# Varying a Nanobody Against the Probable E3 Ubiquitin-Protein Ligase ARI8

Target, from Atherinomorphae ARI8: MCSRCSYDADSATGGTETMVIQVIVNTFEGQKITVDLCQDEKQLQLMTVLQLKQKIALKLPGRAERMAADMQLIFADKRLDQDSKLLCEFGILHRSLIQMVMSLDGGRGV

Starting nanobody: QVQLVESGGALVQPGGSLRLSCAASGFISSIIVVRWYRQAPGKEREWVAGILRSDDDTSYEDSVKGRFTISRDDARNTVYLQMNSLKPEDTAVYYCAAFALKGGSFRGGRDYWGQGTQVTVSS

Co-folded model of the target and the binder:
């Protein structure tokens, strides 16, 4: 089981340096974009695959419909296709590289 | 299954202000991001601003940053674009687009477009 992402941890302040947690997304056009996710590792442990996709969609306006139909995100050879899963379940950390690839399922009638 | 209606476009003088509205209906619970675009005559459509439904995260095209503000009213299912300090180069048809999930999933989601509202900035 992944580490539990509970609200019961009572230590959001006091002496911890705040930094923006980000990932790098390599788009299917070969462009690398930096996507800000949250402000600390505790917040990162609560973040879902859906929230990651939403942050990416905001940064890539004008492509959302095509990207949604074709967007497949891959980290460390694992597909991020279960929107309710936590990012920590895949081992995603600060500055992780996420590949965005086109779906090759042309026979499915996208 | 999502319908978008823009309103608020008008003729204004340089330096003026307008607020555009984008009202959504249909399966609106599936919308996750709303964006404004604009298209001037003879030019390609360009992105202007976007807002996530889940939080206050917003993004703006550089030429409108500081002058335009995107916001939402979830009770009315409406997204606004407040446009201040308008310039002649802001003249365009403004469109809103909503990206919506399919069955709660990002895969297969799609954009829905409104029909546009005309903004004209001239003396």
């Amino acid at each position: 089981m992944c580490s539990r992402c509970s609200y019961d941890a009572d230590s959001a302040t006091g002496g911890t340096e705040t930094m923006v947690i980000q990932v790098i997304v390599n788009t299917f056009e070969g462009q690398k974009i930096t996507v800000d996710l949250c402000q600390d590792e505790k917040q990162l442990q609560l973040m879902t695959v859906l929230q990651l996709k939403q942050k990416i969609a905001l940064k890539l306006p004008g492509r959302a419909e095509r990207m949604a139909a074709d967007m497949q995100l891959i980290f460390a050879d694992k597909r991020l296709d279960q929107d309710s899963k936590l990012l920590c379940e895949f081992g995603i950390l600060h500055r992780s590289l996420i590949q965005m690839v086109m779906s090759l399922d042309g026979g499915r009638g996208v | 299954q999502v319908q978008l209606v823009e309103s608020g476009g008008a003729l204004v003088q340089p330096g003026g202000s307008l607020r555009l509205s984008c009202a959504a209906s249909g399966f609106i619970s599936s919308i996750i991001v709303v964006r404004w675009y604009r298209q001037a005559p003879g030019k390609e459509r360009e992105w202007v601003a976007g807002i996530l439904r889940s939080d206050d995260d917003t993004s703006y095209e550089d030429s409108v940053k500081g002058r335009f503000t995107i916001s939402r009213d979830d009770a009315r299912n409406t997204v606004y674009l407040q446009m201040n300090s308008l310039k002649p180069e802001d003249t365009a048809v403004y469109y809103c687009a909503a990206f919506a999930l399919k069955g709660g999933s990002f895969r297969g989601g799609r954009d829905y477009w409104g029909q546009g509202t005309q903004v004209t900035v001239s003396s």

The site centred on a target helix bearing Leu50, Lys53, Gln54, Lys55, Ala57 and Leu58, and extended to Pro61, Glu65, Ala68 and Asp83. Below, residues belong to the nanobody unless marked as the target's, and numbering is sequential along each chain rather than by an antibody scheme.

All structures and outcomes here were computed, not measured. Each step mutated the working design, the best so far, and only predicted improvements were carried forward.

## Step 1: I32M, F106E

I32M and F106E made the nanobody a worse predicted binder. Ile32 in CDR1 had rested on target Gln54, while Phe106 in CDR3 had nestled among target Leu50, Lys53, Ala57, Ala68 and Met71. The variant could not be placed reliably, but a carboxylate probably suited that largely nonpolar patch poorly.

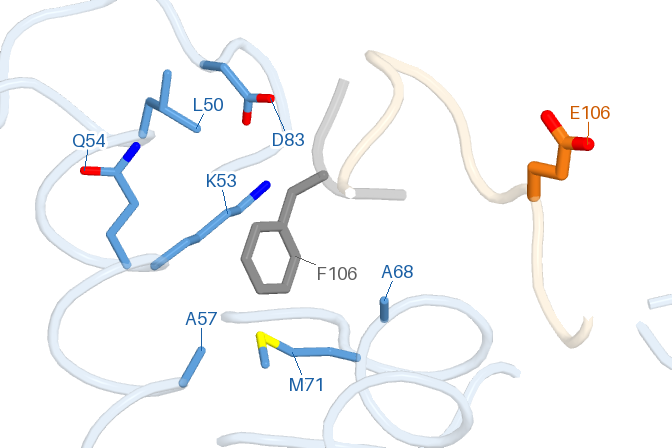
F106E overlaid on the earlier pose, with the old side chain gray, the new one orange and target residues, including Leu50 and Lys53, blue. These views use one predicted model apiece and draw its polar contacts as dashes; the discussion ignores those that don't recur across predictions.

## Step 2: F106M, G108A

Introduced together, F106M and G108A loosened modelled binding. The binding mode became uncertain. Methionine kept the hydrophobicity of Phe106 without its flat ring, and alanine may have strained the backbone hydrogen bond between Gly108 and target Ala68.

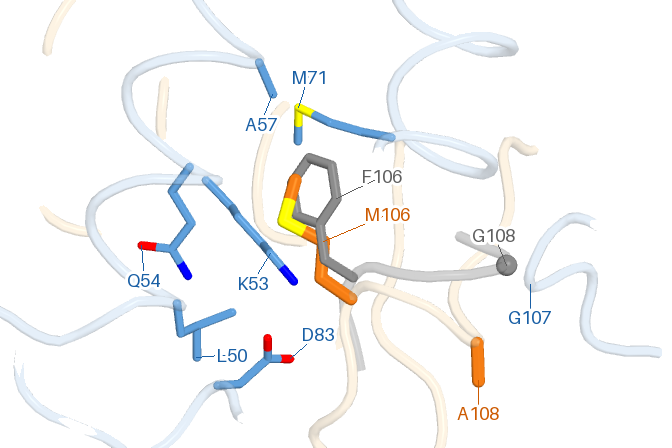
F106M and G108A with target Leu50, Lys53 and Met71.

## Step 3: R35Y, F106N, D111N

R35Y, F106N and D111N were predicted to strongly disfavor complex formation. Arg35 and Asp111 had hydrogen-bonded to the target backbone at Ala57 and Glu65, respectively. Replacing both while making position 106 polar plausibly removed several supports at once, and no dependable pose emerged.

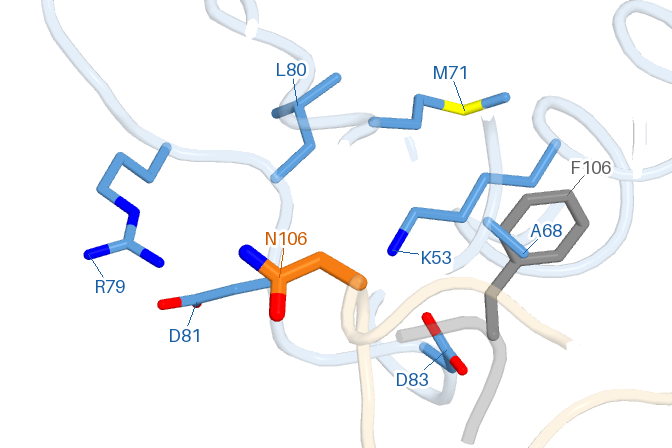
F106N overlaid on the earlier pose, with target Lys53, Met71 and Asp83.

## Step 4: G50R, F106M, D111A

G50R, F106M and D111A made predicted binding far worse. Gly50 in CDR2 had grazed target Leu58, so arginine may have lacked room. With the Phe106 ring and Asp111 carboxylate also gone, and the pose unresolved, no single cause could be assigned.

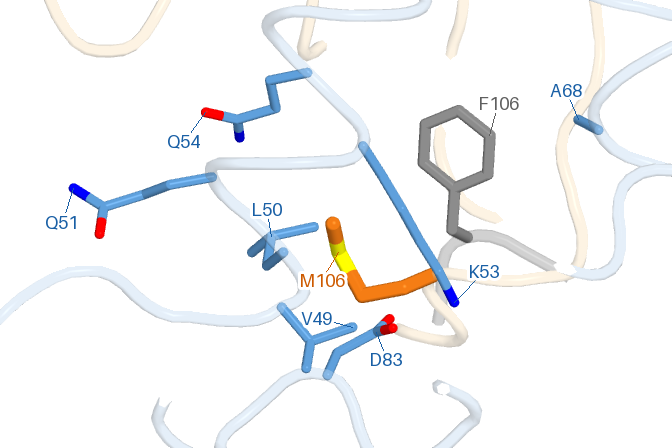
F106M overlaid on the earlier pose, with target Leu50, Lys53 and Gln54.

## Step 5: I32A, D111I

Built into the starting design, I32A and D111I tightened modelled binding and were kept. Ala32 still lay against target Gln54. Ile111 gave up a hydrogen bond to target Glu65 but stayed in contact, possibly relieving repulsion between neighbouring carboxylates. Elsewhere, Arg35 gained a hydrogen bond to the backbone of target Leu60, and Phe106 reached target Gln54.

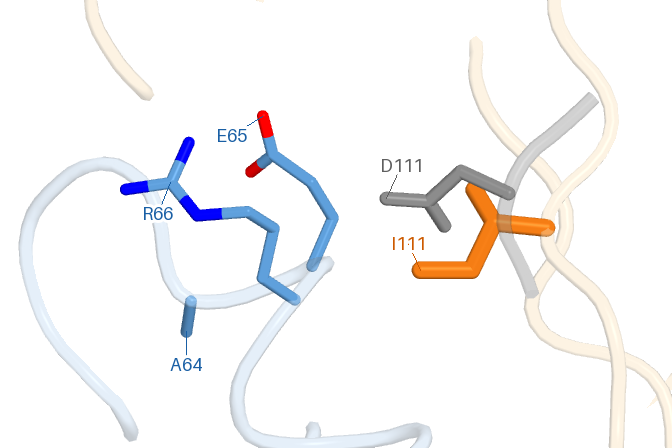
D111I with target Ala64, Glu65 and Arg66.

## Step 6: L52S, F106W, G109Q

L52S, F106W and G109Q were computed to disfavor the complex heavily. No reliable arrangement was found. Serine was probably too short to replace Leu52 against target Gln54 and Lys55, tryptophan may have overfilled the Phe106 site, and glutamine added bulk near target Ala69.

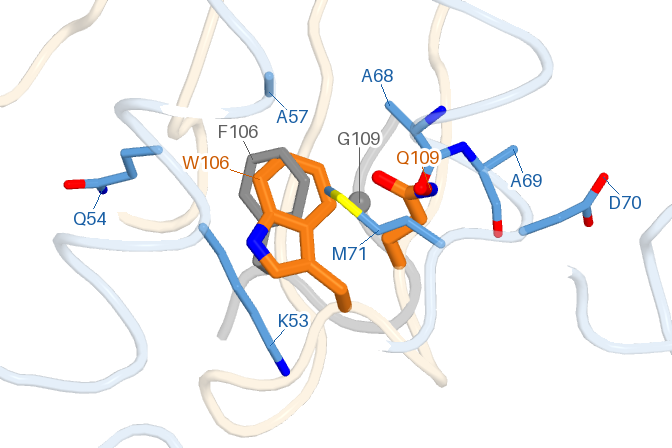
F106W and G109Q with target Lys53, Ala68 and Ala69.

## Step 7: F99L, G109A

F99L and G109A, both in CDR3, made a better predicted binder and were retained. Phe99 had contacted target Ala57, Glu65 and Ala68; the smaller leucine met target Met67 and Ala68, both nonpolar. Ala109 had no consistent partner. Tyr37 and Ser59 gained hydrogen bonds to the target backbone at Ala64 and Leu58, while Trp113 left target Glu65, suggesting that the interface had resettled.

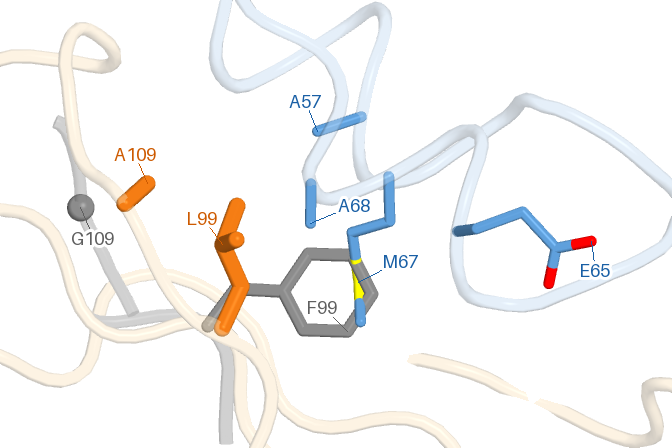
F99L and G109A with target Glu65, Met67 and Ala68.

## Step 8: L99I, L101V, G104D

In the working design, L99I, L101V and G104D greatly loosened predicted binding. Isoleucine, which branches nearer the backbone than leucine, kept target Ala68 but lost target Met67. Val101 no longer brushed target Leu50, and Ser59 lost its hydrogen bond. Asp104 brought a negative charge near target Asp83, possibly adding repulsion.

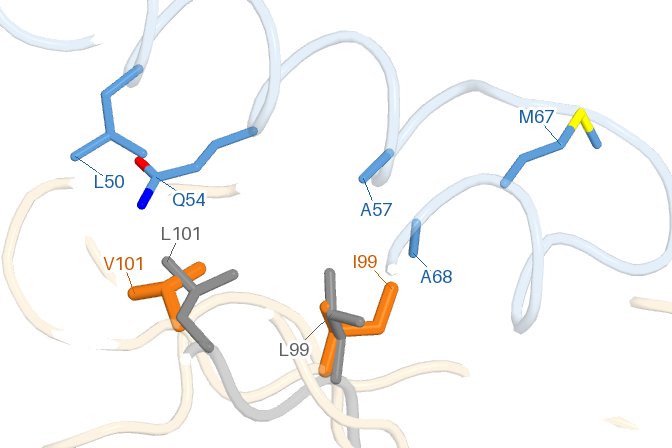
L99I and L101V with target Leu50, Met67 and Ala68.

## Step 9: V34I, D57G, I111D

V34I, D57G and I111D were predicted to favor complex formation and were carried forward. The local contacts did not explain this: Ile34 stayed off the interface, Gly57 surrendered salt bridges to target Lys55 and Lys59, and Asp111 restored the like charge beside target Glu65. Rearrangement may have compensated, as Val33 met target Gln54, Arg35 met target Leu58, and Tyr37 replaced Arg35 in bonding to the backbone of target Leu60.

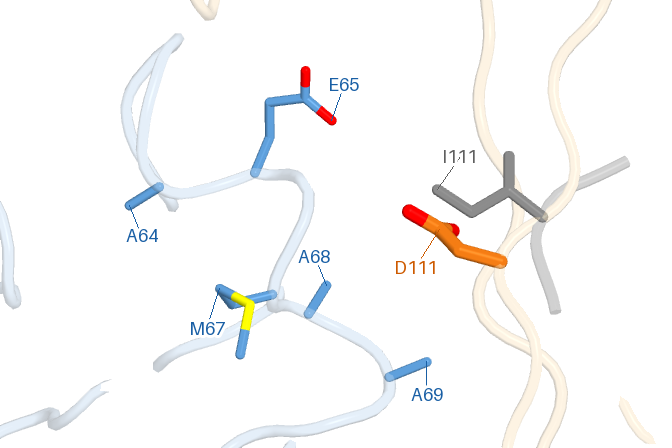
I111D with target Ala64, Glu65 and Met67.

## Step 10: G50L, G104L

G50L and G104L made modelled binding much worse. Gly50 had lightly touched target Leu58, and Gly104 target Leu50. The variant's placement was uncertain, but leucines could have crowded these close approaches or restricted backbone shapes that glycine allows.

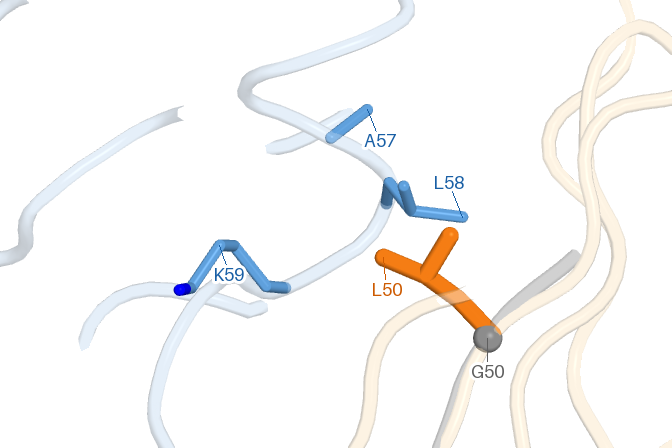
G50L overlaid on the earlier pose, with target Ala57, Leu58 and Lys59.

## Step 11: I34V, R53L, K102R

Engineered together, I34V, R53L and K102R tightened predicted binding and joined the working design. None of these CDR positions consistently touched the target before or after, and Leu52 lost contact with target Leu58. The contacts left the gain unexplained; an indirect effect on loop shape was possible.

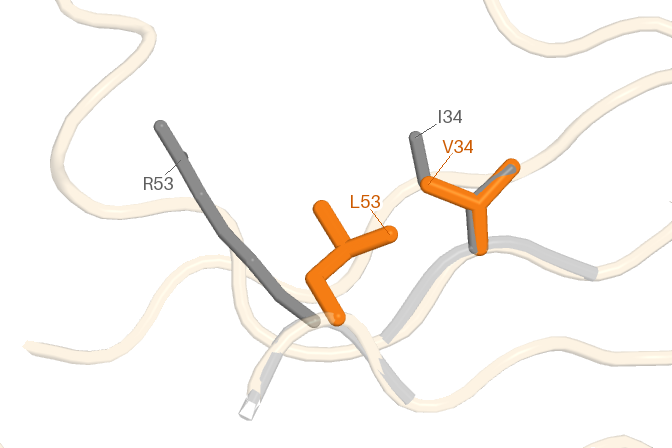
I34V and R53L, with no target residue close enough to draw.

## Step 12: G57A, R102K

G57A and R102K were expected to disfavor complex formation. Ala57 only skimmed target Lys55 and Leu58, and position 102 remained unengaged. Ser59 slipped off target Leu58, which may have outweighed new contacts from Tyr37 to target Gly62 and from Leu52 to target Lys55.

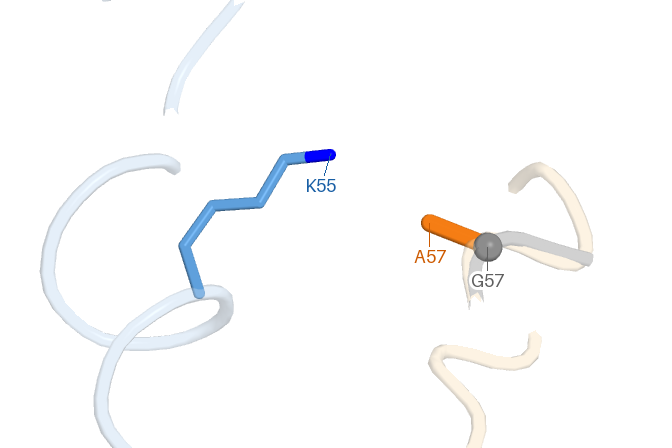
G57A with target Lys55.

## Step 13: V33I, S54N, R110K

V33I, S54N and R110K made a far worse predicted binder. Yet Ile33 added target Ala57 to valine's contacts with target Gln54 and Leu58, Asn54 gained a hydrogen bond to target Gln54, and position 110 stayed peripheral. These contacts did not account for the decline.

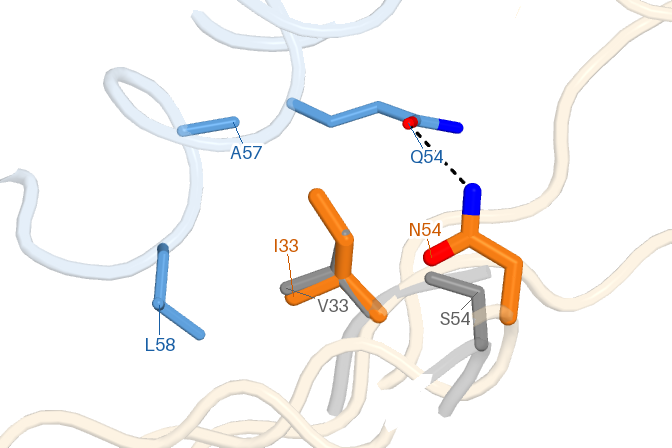
V33I and S54N with target Gln54, Ala57 and Leu58.

## Step 14: I51L, L52H, S59L

Placed in CDR2, I51L, L52H and S59L sharply loosened computed binding. Position 51 remained marginal, His52 added a hydrogen bond to target Gln54, and Leu59 leaned on target Lys59 instead of Leu58. However, Arg35 lost its bond to target Ala57, Tyr37 left target Glu65, and Leu99 left target Ala69. The new side chains may have displaced the wider binding face.

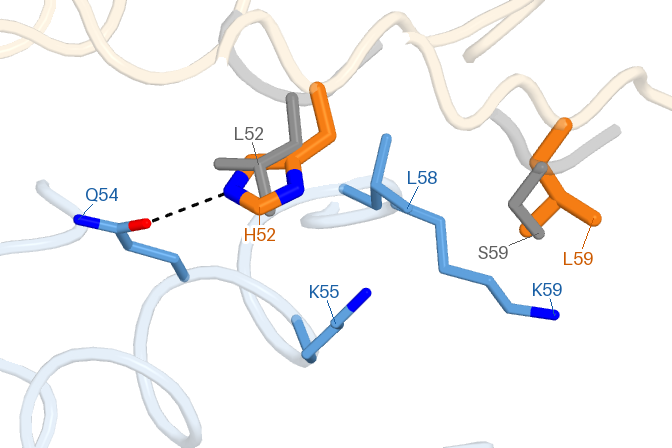
L52H and S59L with target Gln54, Leu58 and Lys59.

## Step 15: V33N, S59I

V33N and S59I strongly disfavored the predicted complex. Both original residues had rested on target Leu58. Although the pose was unsettled, polar asparagine was plausibly a poor partner for that leucine, and isoleucine too bulky a replacement for serine.

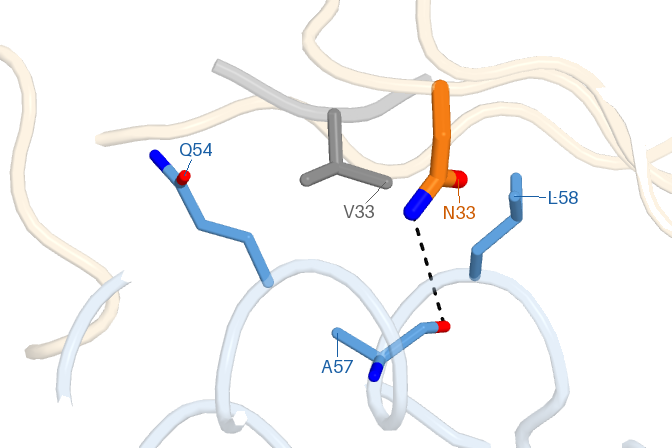
V33N with target Gln54, Ala57 and Leu58.

## Step 16: V33L, R110L

V33L and R110L made expected binding far worse. Leu33 kept target Gln54 but exchanged target Leu58 for Ala57. Positions 99, 109 and 110 all lost touch with target Ala69, and Tyr37 with target Glu65. Either the longer side chain at 33 or the loss of arginine could have shifted the fit.

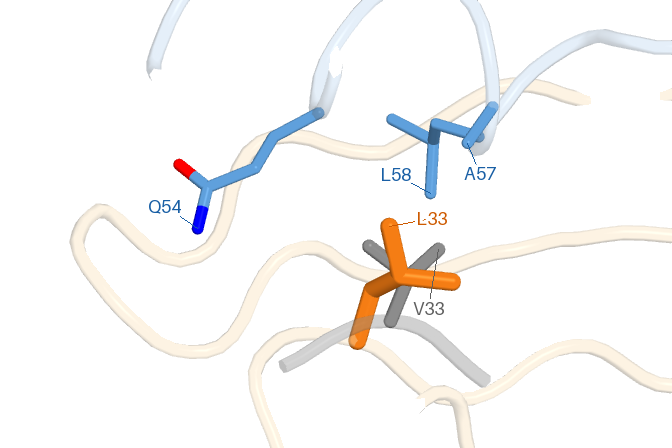
V33L with target Gln54, Ala57 and Leu58.

## Step 17: S59I, F106V

Added to the working design, S59I and F106V greatly weakened modelled binding. No trustworthy pose resulted. Valine, though hydrophobic, probably could not span target Leu50, Lys53 and Gln54 as the ring had, while Ile59 may have crowded target Leu58.

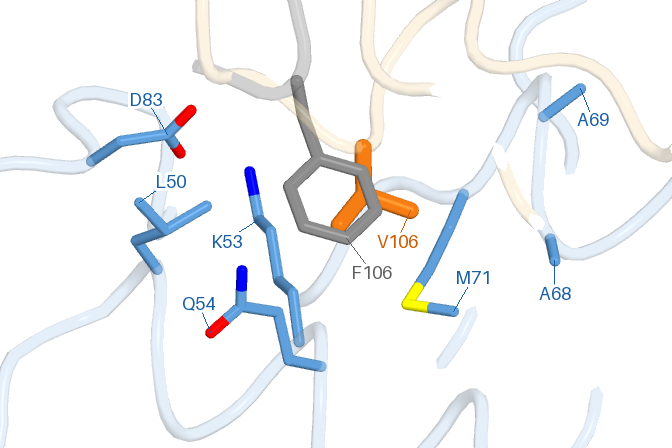
F106V with target Leu50, Lys53 and Gln54.

## Step 18: A32N, G50F

A32N and G50F were predicted to disfavor association severely. Ala32 had only brushed target Gln54, and Gly50 target Leu58. The geometry was uncertain, but the result again fitted a shortage of space at binder position 50.

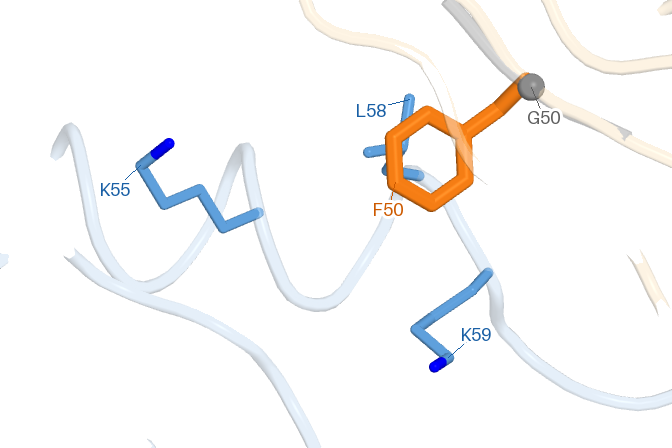
G50F overlaid on the earlier pose, with target Lys55, Leu58 and Lys59.

## Step 19: G50F, F106R

G50F and F106R made predicted binding much worse. The complex could not be modelled with confidence. Besides adding bulk opposite target Leu58, this step replaced the Phe106 ring with a positive charge that target Lys53 might repel.

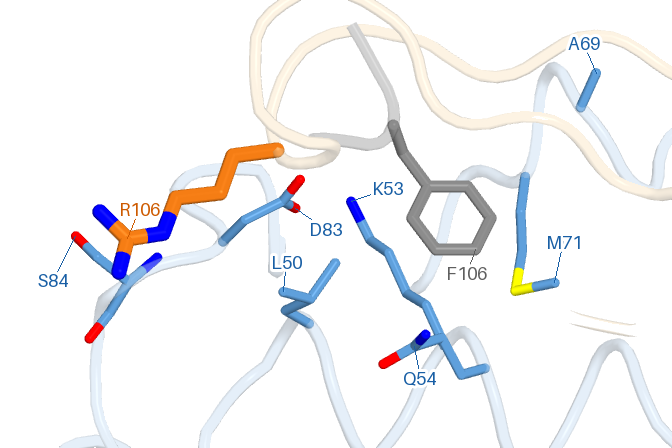
F106R overlaid on the earlier pose, with target Leu50, Lys53 and Asp83.

## The final design and the target's preferences

The best design came from step 11: QVQLVESGGALVQPGGSLRLSCAASGFISSIAVVRWYRQAPGKEREWVAGILLSDDGTSYEDSVKGRFTISRDDARNTVYLQMNSLKPEDTAVYYCAALALRGGSFRGARDYWGQGTQVTVSS

It carried I32A, R53L, D57G, F99L, K102R and G109A, with positions 34 and 111 back at their starting residues. Its interface was confidently modelled, and its predicted binding was far better than the starting design's.

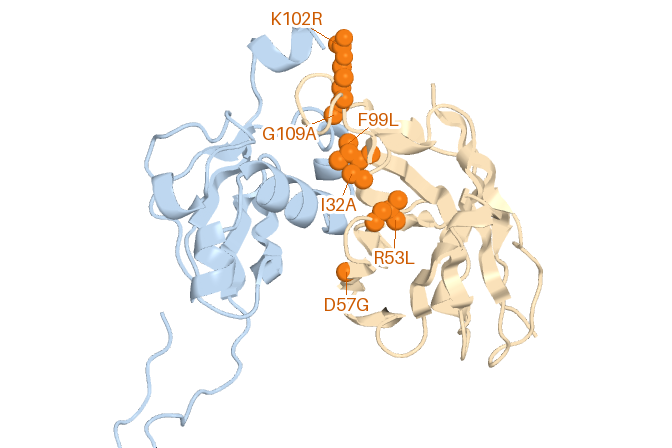
The final complex, with the target pale blue, the nanobody pale orange and side chains differing from the start as orange spheres.

Because every step combined mutations, individual preferences remained inferences. The predictions favored phenylalanine at 106 against target Leu50, Lys53 and Gln54, with its backbone and Ser105 hydrogen-bonded to target Asp83. Around target Leu58 they favored compact residues: Val33, Gly50, Gly57 and Ser59. Leu52 lay against target Gln54, while the aliphatic Leu99 and Ala109 covered target Ala69.

The favored polar contacts ran from Arg35, Trp47 and Tyr37 to the target backbone at Ala57, Leu58 and Leu60, respectively, and framework Arg45 formed a salt bridge with target Glu65. Salt bridges from position 57 appeared dispensable. The predictions argued against replacing Phe106 or Val33, even with similar residues, and against adding bulk at binder positions 50 and 59.